How does a small protein grip a surface where greasy side chains lie among charged and polar ones? Covering a nonpolar patch releases water, but any polar group buried along with it needs a new partner. Here a nanobody faces that problem on a NUDIX hydrolase from Propionibacteriales, at a site made of helix, strand and loop. Every structure and outcome below comes from computation, and none from measurement.

Target sequence: MVTWDMFGGGESVGVLALTPERRVVCVRQFRPGPDRVVLNIPGGFVEPGETPEQAGVRELTEETGYVSDDLTHVATAMSASSTSRRHVVIARDAQPLGSQRLDEYEDCEPVVLDVAEVRAELRAGRMTGNELVYLALDHAHLL

Starting nanobody: EVQLVESGGGLVQAGGSLRLSCVASGISFDKRAKAWYRQPPGNERDWVATIVKGNTFYADSVKGRFTVSRDNAKNTLYLQMNSLEPEDTATYYCWDIRDKIWGQGTLVTVSS

Predicted structure:
Amino acid sequence: MVTWDMFGGGESVGVLALTPERRVVCVRQFRPGPDRVVLNIPGGFVEPGETPEQAGVRELTEETGYVSDDLTHVATAMSASSTSRRHVVIARDAQPLGSQRLDEYEDCEPVVLDVAEVRAELRAGRMTGNELVYLALDHAHLL
Amino acid sequence: EVQLVESGGGLVQAGGSLRLSCVASGISFDKRAKAWYRQPPGNERDWVATIVKGNTFYADSVKGRFTVSRDNAKNTLYLQMNSLEPEDTATYYCWDIRDKIWGQGTLVTVSS
């Protein structure tokens, strides 16, 4: 049934992208305001006709220039007060395409961090999308 | 064993078009990320285009002129190259992310 649920909520994806060395491909975003630098995993809206995995690799590659074809949709987080769906995808064996970055947003910078560094940023409250990152780390057995 | 064989290169005048093909043998072609790279004479290999899970990506230098596509029934990856410029002269390679293999390459020469 195509209903108000479809129109009242959106779909988004967050991607825990792991290199062959088991490091995490993150995005550092520069924002105006008192906290000008935030860390997140790659992600964005799921477009009509995309699976979470398709959206995940698109967002990963656009924001970081890393590519993976080993992606698994492991979880979906939902709000009790919203029909929004926030998908969590793990991308394995993520590799850079080369020296040229695919930069959709000029305020984004890819950064590769050890899992321990990601966990430290989460504990310090400096990483956005934290619920999706924790779910992804749990499903990847990295907690 | 996966093998990648490129073809379709040749000599072409500036402004012309070529279509490159990369035929994969083996069972690994379907659903895998594939890319085109090129190596200009005396230079390093540069990324050109990638296709993965229905998404296509292009280097800025070829965007709007080149189109990557695939035909899974034929185990073939294509690169349609339009509005060719002398700077596009290079050996073009097909690449598979999972098996990390390269084809033998096909030479494209664009004359002024």

Numbering runs sequentially along each chain, with no antibody scheme. Target residues are always labelled as such, and all others belong to the binder. Each mutant is made from, and compared with, the best design so far, called the template.

Do T50L and K53Y, both in CDR2, make the binder stick better in the model?

Prediction: Yes, binding improves. T50 touches only target L97, whereas leucine also reaches target V67. Y53 keeps the lysine's contacts, adds packing on target E53 and Q54, and hydrogen bonds to the backbone of target D69 and L71. Both swaps plausibly help, though their shares cannot be separated. This mutant becomes the template.

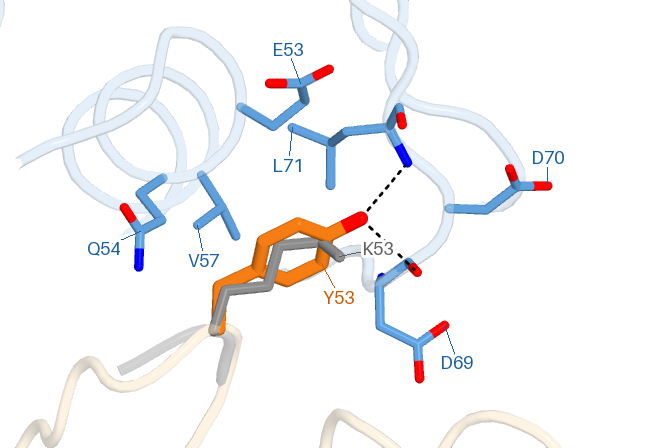
K53Y among target E53, Q54, V57, D69 and L71, with the old side chain gray, the new one orange and target residues blue. Throughout, dashed lines are the polar contacts of just the one model drawn; only those that persist from model to model count as bonds in the text.

How would you rate the predicted effect of F29I, L50T, Y53D and K100Q: helps, hurts or neutral?

Prediction: Hurts. T50 gives up target V67, and D53 touches only target Q54, losing the tyrosine's hydrogen bonds. A short acid probably suits the neighborhood of target E53 and D69 poorly. Positions 29 and 100 have little or no contact either way. The template stands.

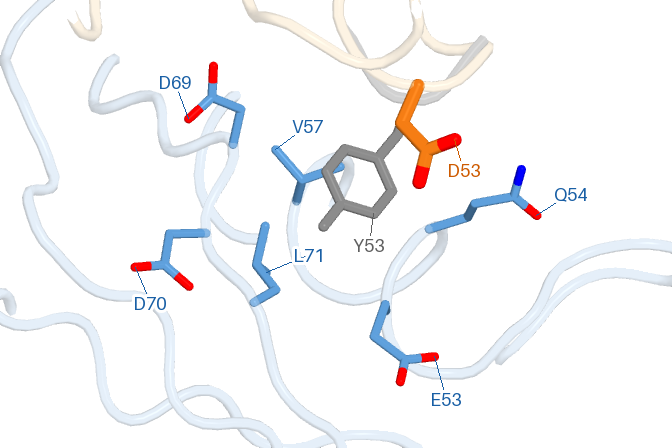
Y53D beside target E53, Q54, D69 and L71.

Is the mutant with V52F and F57G predicted to bind more strongly than the template?

Prediction: No, far more weakly. In the template, V52 sits against target V57 and V67, while F57 covers target R58, T61 and L102. The mutant has no reliable docked position, so its contacts are unknown. Crowding at 52 and a lost ring at 57 are both possible causes.

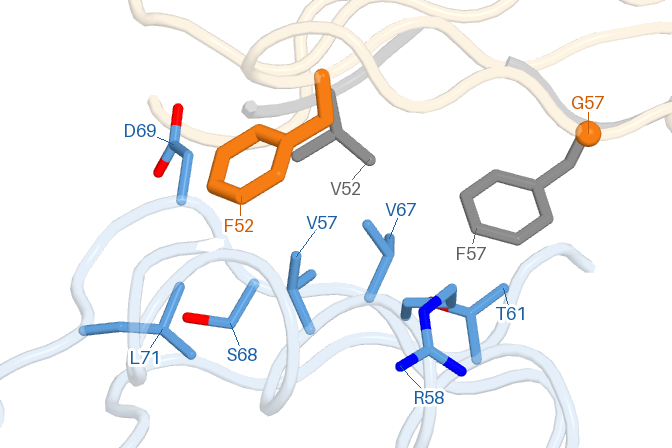
V52F and F57G with target V57, R58, T61 and V67.

With Y58E and I97L, would you expect a stronger or weaker binder?

Prediction: Stronger. In CDR3, I97 rests on target V67 and D69, and leucine extends that contact to target S68 and Q95. Position 58 only grazes target L102 before and after, so leucine's different branching is the likelier explanation. Both swaps enter the template.

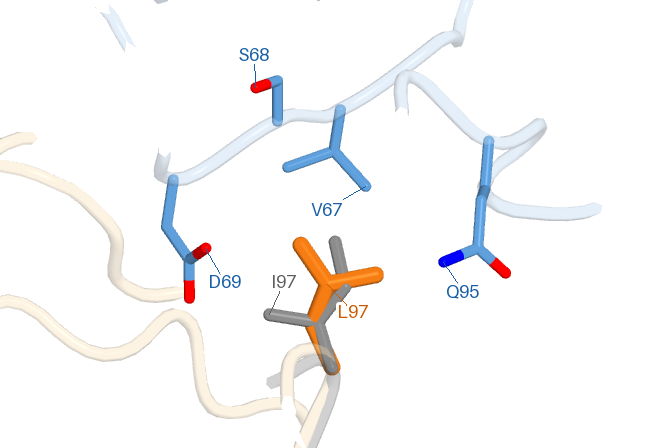
I97L against target V67, S68, D69 and Q95.

Do R32Y and L97N improve or worsen predicted binding?

Prediction: They worsen it. Y32, in CDR1, gains packing on target D69, but N97 trades all of leucine's packing for a hydrogen bond to that same aspartate. R98 also loses its salt bridge and backbone hydrogen bond there. The new contacts apparently fail to repay these losses, and neither swap is kept.

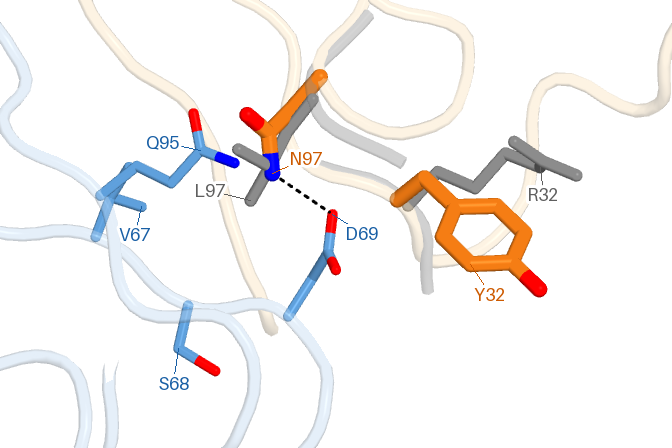
L97N and R32Y near target V67, S68, D69 and Q95.

Would R32K and L50A be expected to make the binder stick better?

Prediction: No, binding gets worse. Position 32 hardly meets the target with either basic residue. A50 still touches target L97 but falls short of target V67, as threonine does, which suggests that this hydrophobic patch needs a longer side chain. L50 stays.

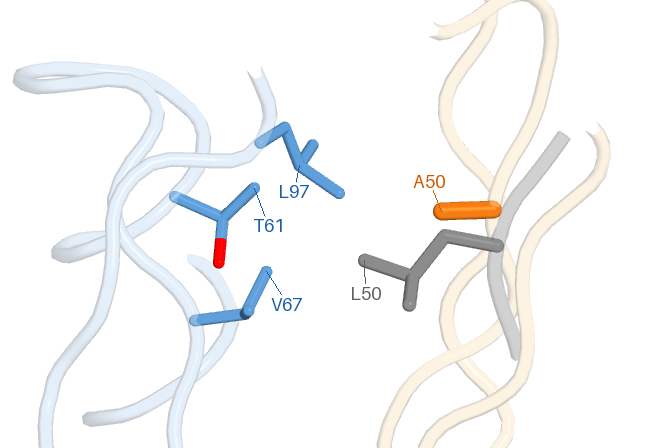
L50A beside target T61, V67 and L97.

What is your forecast for K31R, R32K, L50S and L97Q: helps, hurts or neutral?

Prediction: Hurts, and badly. The two CDR1 swaps remain at the fringe. S50 loses target V67, and Q97 replaces packing on target V67, S68 and D69 with hydrogen bonds to the backbone of target V67 and D93. Framework D46 also lets go of target S99. Stripping two leucines from around one valine probably explains much of the drop.

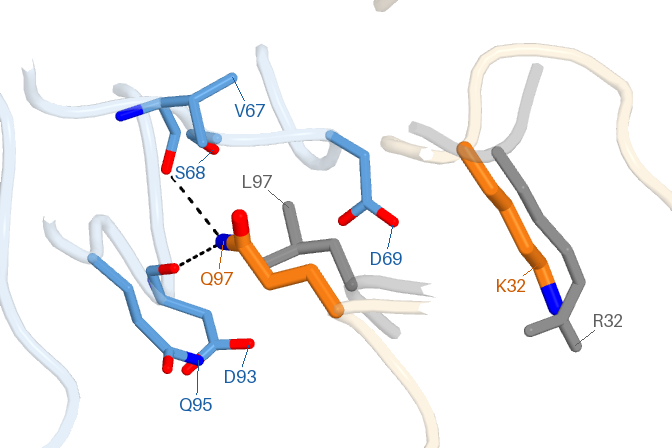
L97Q and R32K near target V67, D69, D93 and Q95.

Is the mutant with K31N and K100Y a stronger predicted binder than the template?

Prediction: No, about equivalent. N31, like the lysine, only brushes target D69. Y100 turns a glancing contact with target Q95 into packing and a hydrogen bond, yet no benefit shows, perhaps because a bond at the rim competes with water. The template is unchanged.

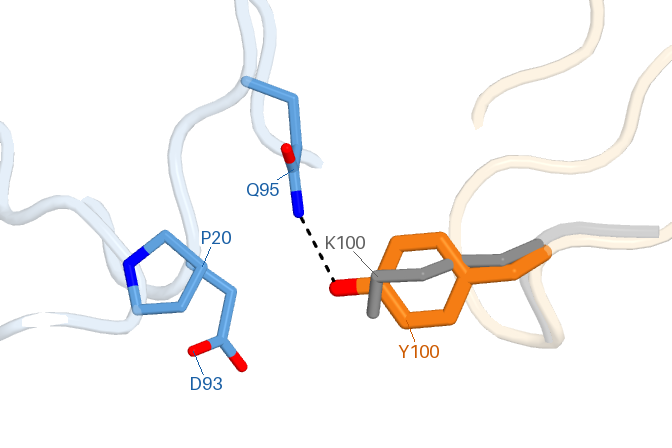
K100Y near target P20, D93 and Q95.

If R32D and F57L are made, should modelled binding be stronger or weaker?

Prediction: Neither; it is comparable. Reversing the charge at 32 leaves its marginal contact with target D69 as it was. L57 loses target R58 but holds target T61 and L102, so an aromatic ring seems dispensable here. Neither swap is adopted.

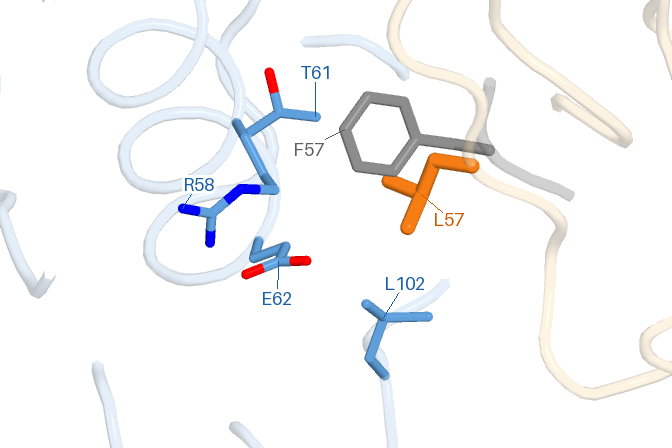
F57L against target R58, T61, E62 and L102.

Can you tell whether S28T, N55F, A59I and K100Q improve or worsen computed binding?

Prediction: They improve it. N55 offers a hydrogen bond to the backbone of target Q54, whereas F55 lies across target E50, Q54, V57 and R58. Even charged side chains have carbon stems on which a ring can rest. I59 firms up a faint contact with target Q100, while positions 28 and 100 stay largely uninvolved. The added packing seems to outweigh several lost hydrogen bonds, and all four swaps join the template.

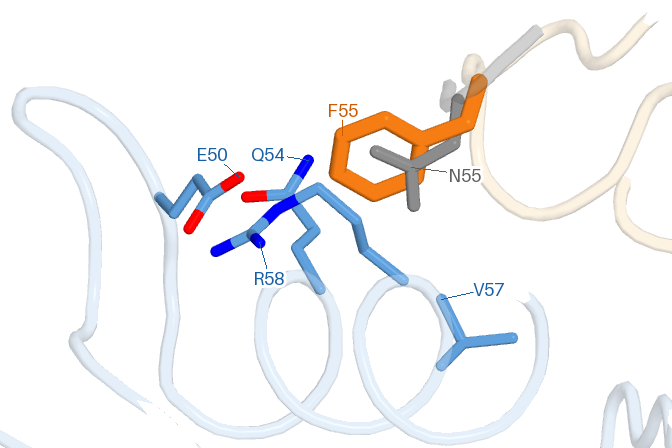
N55F against target E50, Q54, V57 and R58.

Do R32K, L50Y, I59H and R98L give a better predicted grip?

Prediction: No, a much poorer one. K32 stays peripheral, and Y50 and H59 keep their predecessors' partners, but L98 forfeits arginine's salt bridge and hydrogen bond with target D69. Framework Y37 and D46 lose packing on the target loop from L97 to S99, possibly because the bulky Y50 displaces it. No single swap can be blamed, and none is kept.

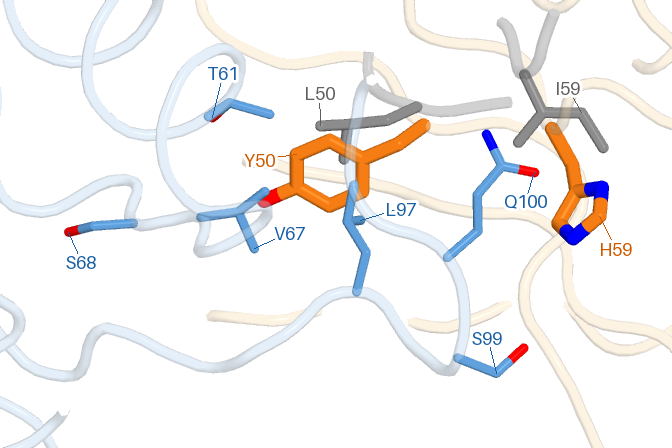
L50Y and I59H near target T61, V67, L97 and Q100.

How do F57W and R98K rate in the model: helps, hurts or neutral?

Prediction: Neutral. W57 preserves the phenylalanine's packing and adds a hydrogen bond to target E62. K98 keeps the positive charge yet scarcely reaches target D69. Either gain and loss cancel, or the salt bridge matters less than it appears to. The template stands.

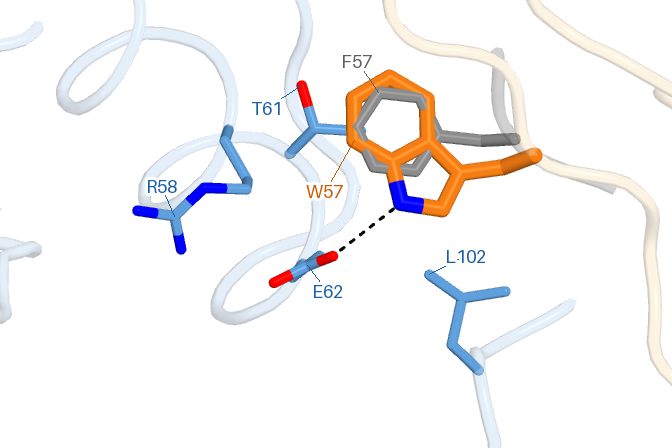
F57W with target R58, T61, E62 and L102.

Is the mutant with V52K, Y53F, F55S and W95V expected to outdo the template?

Prediction: No, it is far weaker, and no convincing complex forms in the model. V52 and W95 both touch target V67 in the template, so the swaps would put a charge beside that valine and shrink its cover. They also remove the hydroxyl at 53 and the ring at 55. Any of these could contribute.

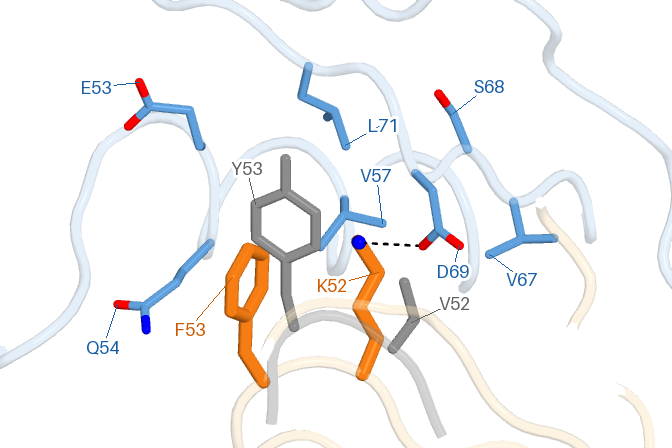
Y53F and V52K near target Q54, V57, V67, D69 and L71.

With L50D, V52L, F57Y and E58V, would you predict stronger or weaker binding?

Prediction: Much weaker, with no trustworthy placement on the target. An aspartate where leucine meets target V67 and L97 would be costly to bury. L52 might crowd the valine's space and Y57 might disturb the ring's packing, while position 58 has little contact to lose. These explanations remain guesses.

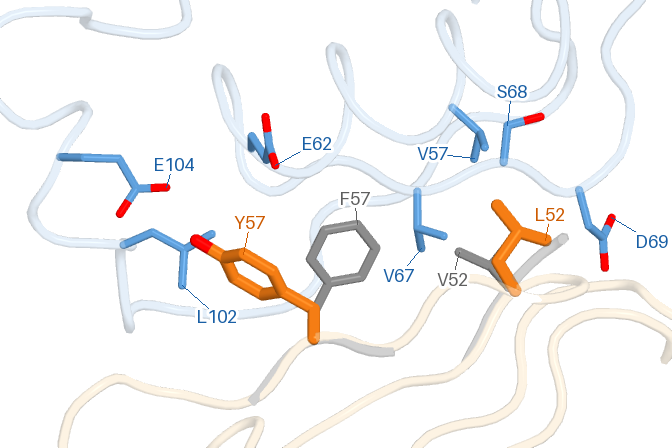
V52L and F57Y, laid onto the template's pose, near target V57, E62, V67 and L102.

Do L50I, Y53V, F57Y and L97M improve or worsen modelled binding?

Prediction: They worsen it greatly. I50 retains leucine's partners, and M97 keeps all but target Q95. V53, however, loses all steady contact, and Y57 holds only target E62. The damage at these two CDR2 positions is the likeliest cause. The template is retained.

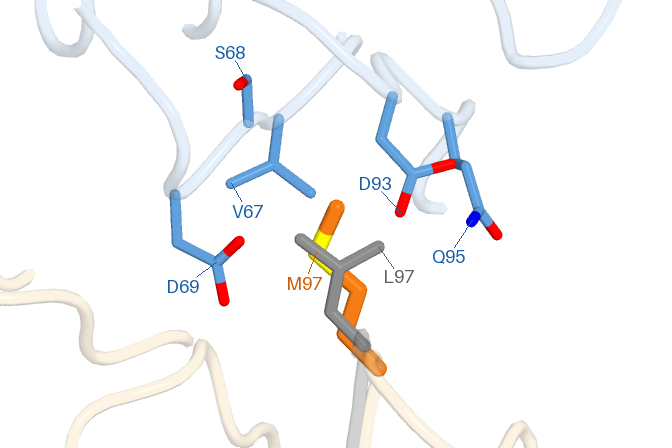
L97M beside target V67, S68, D69 and Q95.

Are L50M and F55R predicted to make the binder stick better?

Prediction: No, binding declines. M50 touches the same residues as leucine. R55 forms a salt bridge with target E50, but abandons target Q54 and V57 and brings positive charge close to target R58. One ion pair seems a poor exchange for the ring's broad contact, so neither swap is kept.

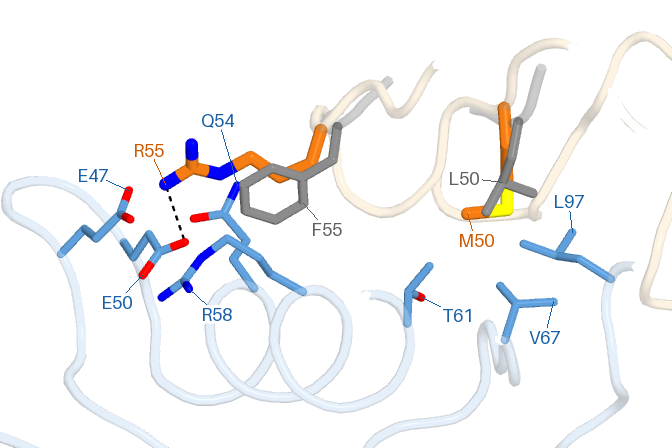
F55R and L50M with target E50, Q54, R58, V67 and L97.

The best design overall carries S28T, T50L, K53Y, N55F, Y58E, A59I, I97L and K100Q. It is predicted to bind far better than the start, with a confidently modelled interface.

Final sequence: EVQLVESGGGLVQAGGSLRLSCVASGITFDKRAKAWYRQPPGNERDWVALIVYGFTFEIDSVKGRFTVSRDNAKNTLYLQMNSLEPEDTATYYCWDLRDQIWGQGTLVTVSS

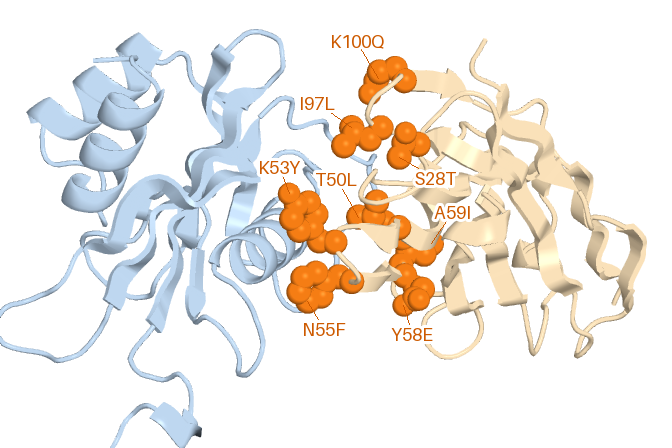
The final complex, with the target pale blue, the binder pale orange and side chains that differ from the start as orange spheres.

What does this target want? The predictions favor nonpolar cover around target V67, supplied by L50, V52, W95 and L97. Along the target helix, they favor tyrosine at 53, which both packs and hydrogen bonds to nearby backbone, phenylalanine at 55, and a substantial hydrophobe at 57, where leucine and tryptophan also appear tolerated. Framework Y37, D46 and W47, together with I59, hold the target loop from L97 to L102. A33 and R98 engage target D69, although the need for arginine is unsettled. Positions 31, 32 and 100 appear to offer little.

The predictions argue against small or polar residues at 50, polar ones at 97, and giving up the rings at 53 and 55. Every mutant that replaces V52 loses its reliable fit, though always alongside other swaps. On this surface, trading broad packing for an isolated hydrogen bond or salt bridge is generally expected to weaken binding.